Engineer: What surface does this binder cover on its target, the MioC protein from Paraglaciecola?

The target sequence is MVDFEIIVGSVLGASEYVAEAIEEKLTEYKLTSQVHLSPDLTEISNAATWIICTSTHGAGDLPDNIHKFIKQVESTDLSGTTFILVGLGDSSYDTFCHGALKIEKILKNSGARLDTPALNIDVLNQPIPEHSAIQWLEIWLDSRG

The starting binder is SRALENLASELAGAIAFLGRYIPAVIEEKGEDSPEAKKAIERLKKAEELLREVLKEIDEAKRQ

Analyst: It covers several loops and parts of two helices, where exposed hydrophobic side chains sit among acidic ones. The binder, a 63-residue miniprotein, meets them with two helices of its own. Every structure and outcome here is computed, not measured, with each sequence change judged by how a prediction model rates the interface.

Engineer: The first replacement is N6M. In the binder's first helix, N6 hydrogen-bonds to the target's D64. What happens?

Analyst: It is predicted to strengthen binding, so this becomes the working design. M6 gives up the hydrogen bond and rests against the target's D61 and H67, while binder R42 gains contact with target L12 and E16. The longer, flexible side chain may find more surface to cover.

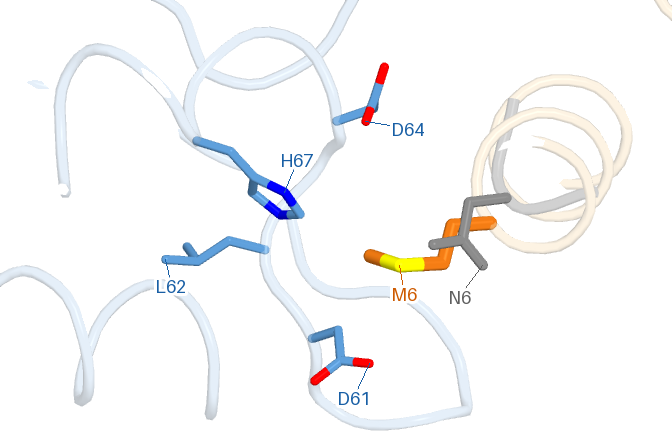
N6M beside target D61, D64 and H67, with the old side chain gray, the new one orange and target residues blue. Throughout, dashed lines are the polar contacts of just the one model drawn; the text counts only contacts that most of the models share.

Engineer: What about L49R with E56K, in the second helix? L49 grazes the target's L12, and E56 has no lasting contact.

Analyst: The pair underperforms in silico. R49 only brushes target V11, K56 finds no partner, and binder K45 loses target L12. A charge may suit this greasy loop poorly, though the two effects can't be separated.

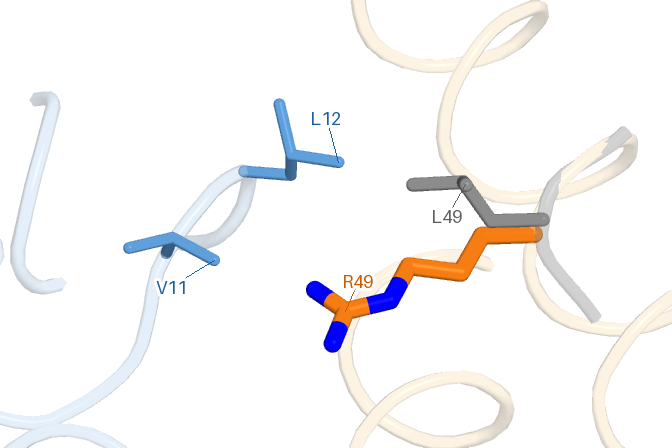
L49R near the target's V11 and L12.

Engineer: Next are R20F and Y21H. R20 hydrogen-bonds to the backbone of target L124. Y21 lies against target Y17, I128, P129 and E130, and hydrogen-bonds to E130.

Analyst: Predicted affinity decreases sharply. F20 still touches L124 but cannot hydrogen-bond. H21 bonds to the target's P127 backbone, yet loses P129 and E130. The smaller ring probably can't span the site as tyrosine does, and the lost arginine may add to the cost.

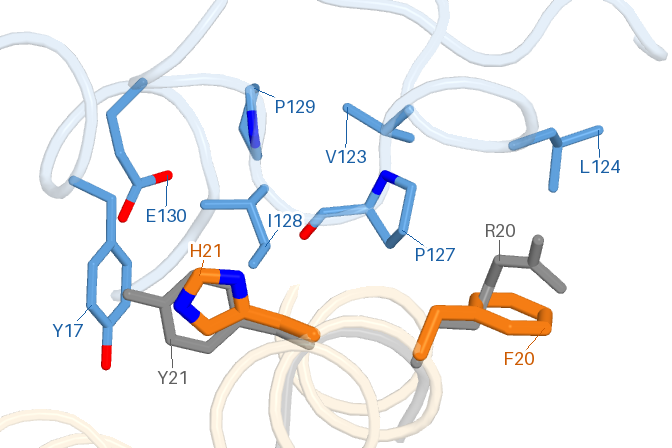
Y21H and R20F among target Y17, L124, P127, I128, P129 and E130.

Engineer: And L11E, K45A and L49F? K45 rests on the target's L12, which both leucines touch lightly.

Analyst: That design is far inferior by the score. A45 and F49 make no stable contact, and E11 leaves a carboxylate at the edge of L12. Together they likely strip nonpolar cover from that target leucine.

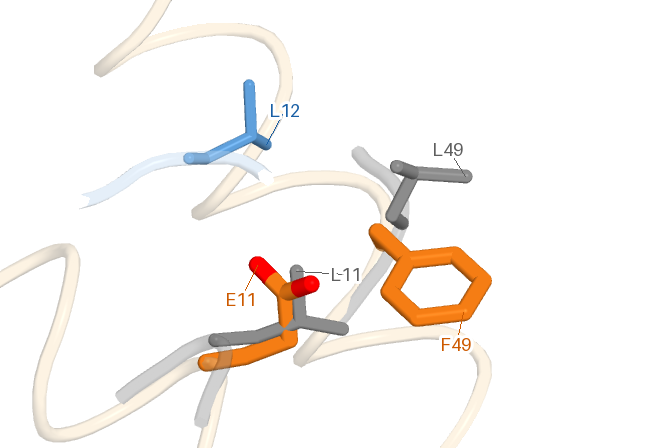
L11E and L49F around the target's L12.

Engineer: How do R2N and A46M fare? R2 has no regular partner, and A46 just reaches target L12.

Analyst: The predicted effect is negative. N2 stays out of contact. M46 does press against L12, but binder R42 loses that leucine, and M6 loses target D61 and H67. Extra bulk at 46 may disturb how the helices sit.

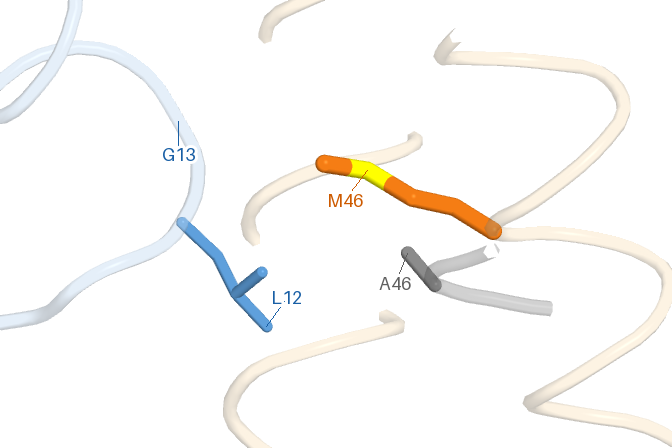
A46M beside target L12 and G13.

Engineer: Now L18N with E27K, in the first helix. L18 leans on the target's Y17, and E27 has no settled contact.

Analyst: This outperforms the working design in silico and takes its place, keeping M6. N18 hydrogen-bonds to target Y17 and the backbone of target L12, and binder F17 adds target V123. An amide can satisfy polar groups that leucine cannot, which is a plausible explanation. K27 touches nothing steadily, but could help by making the binder less negative against an acidic target.

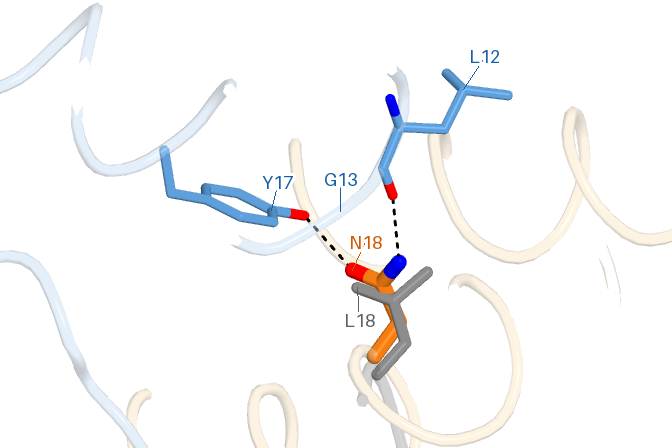
L18N with target L12, G13 and Y17.

Engineer: What of F17L and R20N? The binder's F17 covers target G13, A14, Y17, V123 and P129, while R20 now only skims target V123, L124 and P127.

Analyst: They are predicted to weaken binding greatly. Of those five partners, L17 keeps just A14 and V123, and N20 barely reaches P127. Leucine seems too small for a hollow that the flat ring fills, although R20N may contribute.

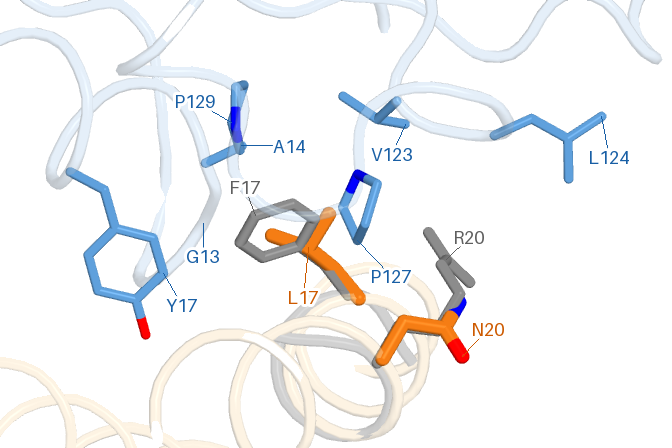
F17L and R20N facing target G13, A14, Y17, V123, P127 and P129.

Engineer: Take E10Y, R20H and R42Y. E10 touches target H57 and P63 and hydrogen-bonds to the D64 backbone. R20 is peripheral. R42 lies along target L12 and Y17, forming salt bridges with E16 and E20.

Analyst: The predicted effect is strongly negative, and the binder shifts. Neither new tyrosine holds a contact, while H20 meets target Y93. Bulky rings may not fit where the flexible charged chains lay, but no single replacement can be blamed.

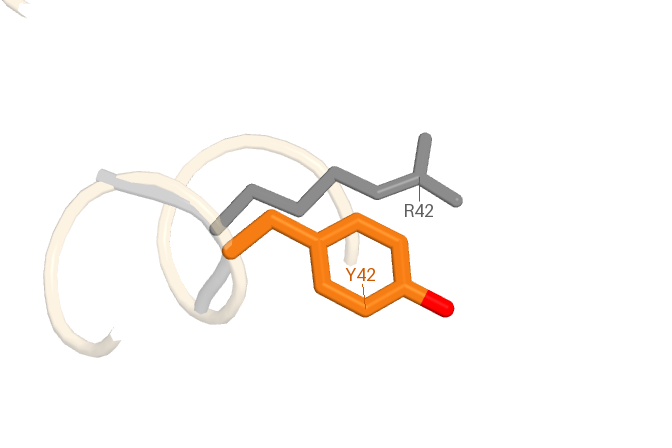
R42Y, with the old binder laid onto the new pose and no target residue close enough to draw.

Engineer: Then come M6N, R42S and E56K. M6 touches target D61, R42 has those salt bridges to target E16 and E20, and E56 remains unengaged.

Analyst: Predicted affinity increases, and all three enter the working design. N6 hydrogen-bonds to D61. S42 gives up the salt bridges but touches target L12 and hydrogen-bonds to target Y17. Binder L7, S9 and E28 gain contacts with target D64, the G58 backbone and I128, respectively. The small serine may let the helices settle more closely, though the credit is shared. K56 still has no partner, and asparagine's return at 6 suggests that the preference there depends on context.

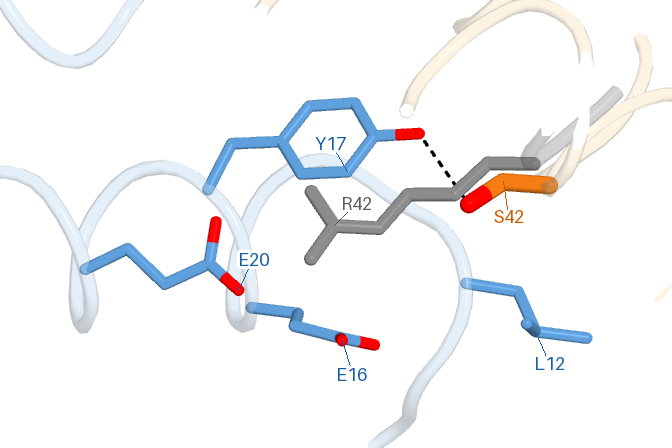
R42S near target L12, E16, Y17 and E20.

Engineer: Consider N6L with Y21L. N6 bonds to target D61, and Y21 spans target Y17 and I128 through E130.

Analyst: The design underperforms badly in silico, with no reliable placement from which to read contacts. Leucine can make neither original hydrogen bond. Since nonpolar methionine was accepted at 6, I suspect the missing tyrosine more.

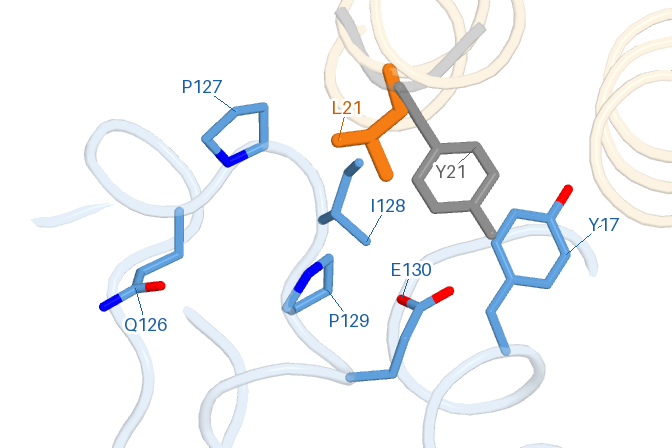
Y21L laid onto the earlier design's pose, near target Y17, I128, P129 and E130.

Engineer: What about F17W, N18R and R20I? F17 fills the hollow by target A14, N18 bonds to target L12 and Y17, and R20 skirts target L124.

Analyst: It is inferior by the score, and the binder docks differently. W17 keeps the phenylalanine's partners, but R18 bonds to the target backbone at V123, Q126 and P127, and I20 grazes target L12. Arginine is probably too long for the asparagine's role, which may favor the rearrangement.

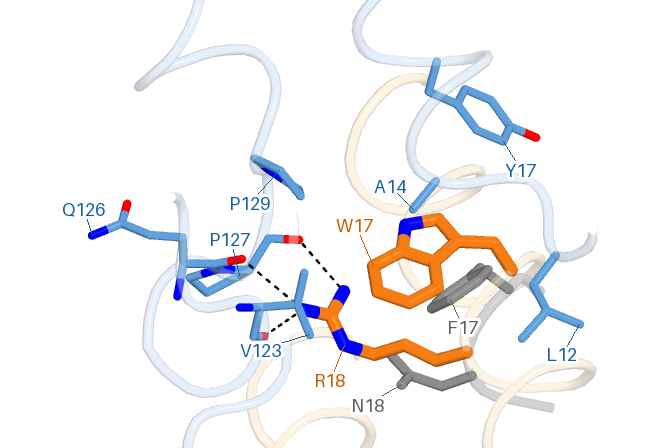
F17W and N18R, with the old binder laid onto the new pose, among target L12, A14, Y17, V123, Q126 and P127.

Engineer: And A39V with A46L? In the second helix, A39 touches target Y17 and A46 sits at the fringe of target L12.

Analyst: Predicted affinity falls steeply. V39 and L46 contact those same residues, but binder N6 and L7 lose target D61 and D64. As with M46, larger side chains may wedge the binder away from that distant loop.

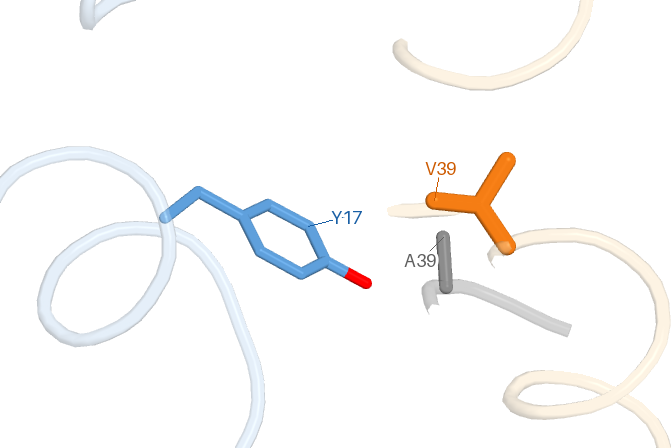
A39V beside the target's Y17.

Engineer: Next, K38R and K45V. K38 touches target Y17 and forms salt bridges with E16 and E20. K45 rests on target L12.

Analyst: The predicted effect is about neutral, so the working design stands. R38 pairs with target E20 and E130, and V45 still touches L12. Positive charge at 38 and nonpolar contact at 45 both survive, which probably explains the tolerance.

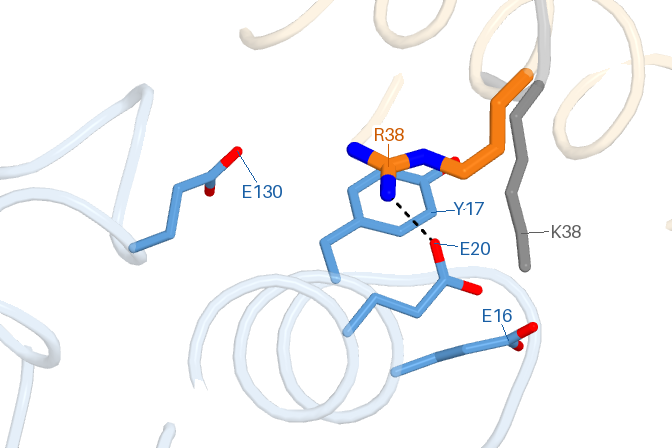
K38R among target E16, Y17, E20 and E130.

Engineer: Suppose the replacements are S9E, K38E and K45E. S9 bonds to the target's G58 backbone, and the lysines meet the glutamates and leucine just described.

Analyst: They are predicted to weaken binding substantially. E9 keeps the G58 bond and E45 still touches target L12, but E38 now faces the like charge of target E20. Binder N6 and L7 also lose their contacts. Repulsion from an acidic surface is the likely cause.

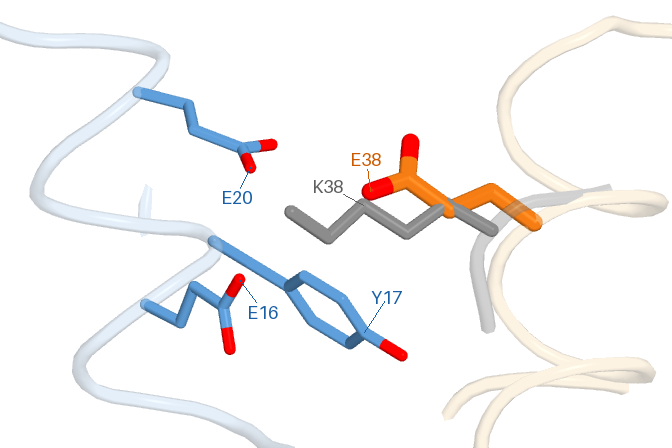
K38E facing target E16, Y17 and E20.

Engineer: How about F17Y, N18L and A24L? F17 occupies its hollow, N18 bonds to target L12 and Y17, and A24 sits against target P127 and I128.

Analyst: The result is much inferior by the score, and the model cannot place the binder with confidence. Leucine at 18 was present in earlier designs that docked, so it is unlikely to be the whole story. A buried hydroxyl at 17 or crowding at 24 could be responsible.

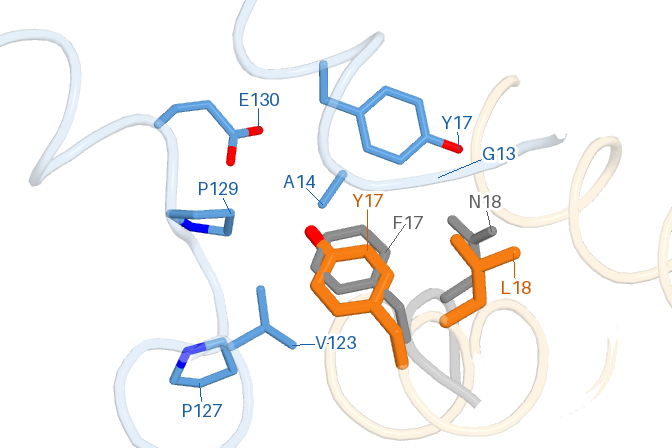
F17Y and N18L near target G13, A14, Y17, V123 and P129.

Engineer: What follows from Y21R with K38E? Y21 covers target I128 and P129 and bonds to E130, while K38 pairs with target E16 and E20.

Analyst: The design underperforms in silico. R21 forms a salt bridge with E130 and bonds to the target's P127 backbone, but loses I128 and P129. E38 sits near both E16 and E20. The new bridge apparently cannot offset the lost ring and the repulsion together.

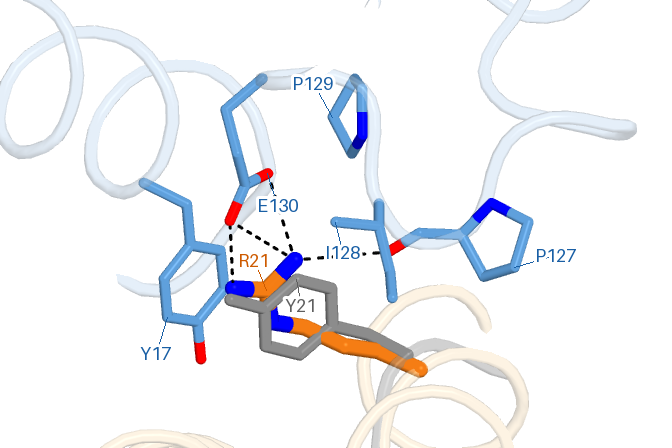
Y21R beside target Y17, P127, I128, P129 and E130.

Engineer: Now F17Q and Y21K. Both of these binder rings lie against the target's Y17 and P129.

Analyst: Predicted affinity decreases drastically, and no dependable binding arrangement emerges. Flexible polar chains presumably cannot replace the broad nonpolar faces that cover this patch.

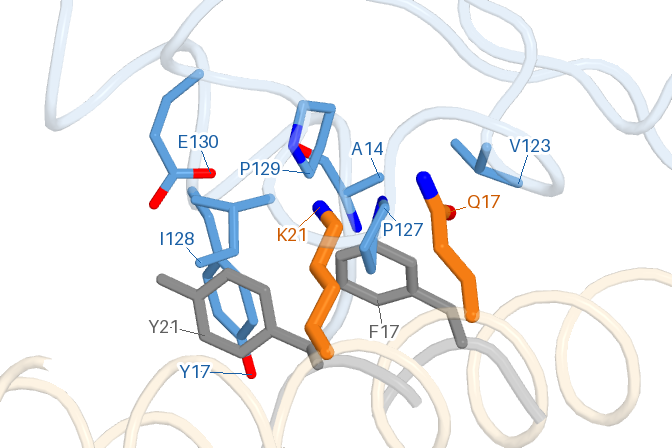
F17Q and Y21K laid onto the earlier design's pose, near target A14, Y17, V123, I128 and P129.

Engineer: And E10D with E28P? E10 touches target H57 and P63 and bonds to the D64 backbone. E28 touches target I128 and bonds to H131.

Analyst: The predicted effect is severely negative, and the binder's position becomes uncertain. Aspartate may fall short of the loop, and proline, lacking a backbone NH, may distort the first helix. Either could account for it.

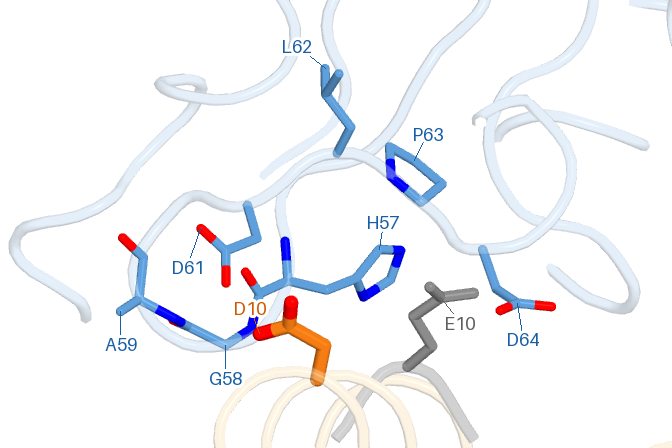
E10D laid onto the earlier design's pose, near target H57, P63 and D64.

Engineer: Which design is best overall?

Analyst: The one carrying L18N, E27K, R42S and E56K, with position 6 back to asparagine. It is far superior to the start by the score, and its interface is predicted with confidence.

Its sequence is SRALENLASELAGAIAFNGRYIPAVIKEKGEDSPEAKKAIESLKKAEELLREVLKKIDEAKRQ

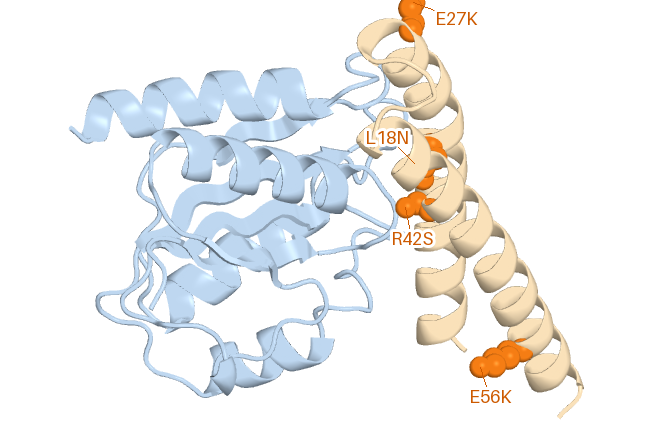
The final complex, with the target pale blue, the binder pale orange and side chains that differ from the start as orange spheres.

Engineer: So what does this target want from a binder?

Analyst: The predictions favor an aromatic center, with binder F17 and Y21 covering the patch around target Y17 and P129. Beside it, they favor small hydrogen-bonding residues, binder N18 and S42, both engaging target Y17. Binder N6, S9 and E10 hold the target loop from H57 to D64, and binder E28 reaches target H131. Position 38 suits lysine or arginine opposite the target's glutamates, and 45 suits a side chain that can cover target L12, such as lysine or valine.

They disfavor losing either ring, enlarging the alanines at 24, 39 and 46, adding acid at 38, and putting proline in the first helix. Most of these preferences come from combined replacements, so the role of each position remains an inference.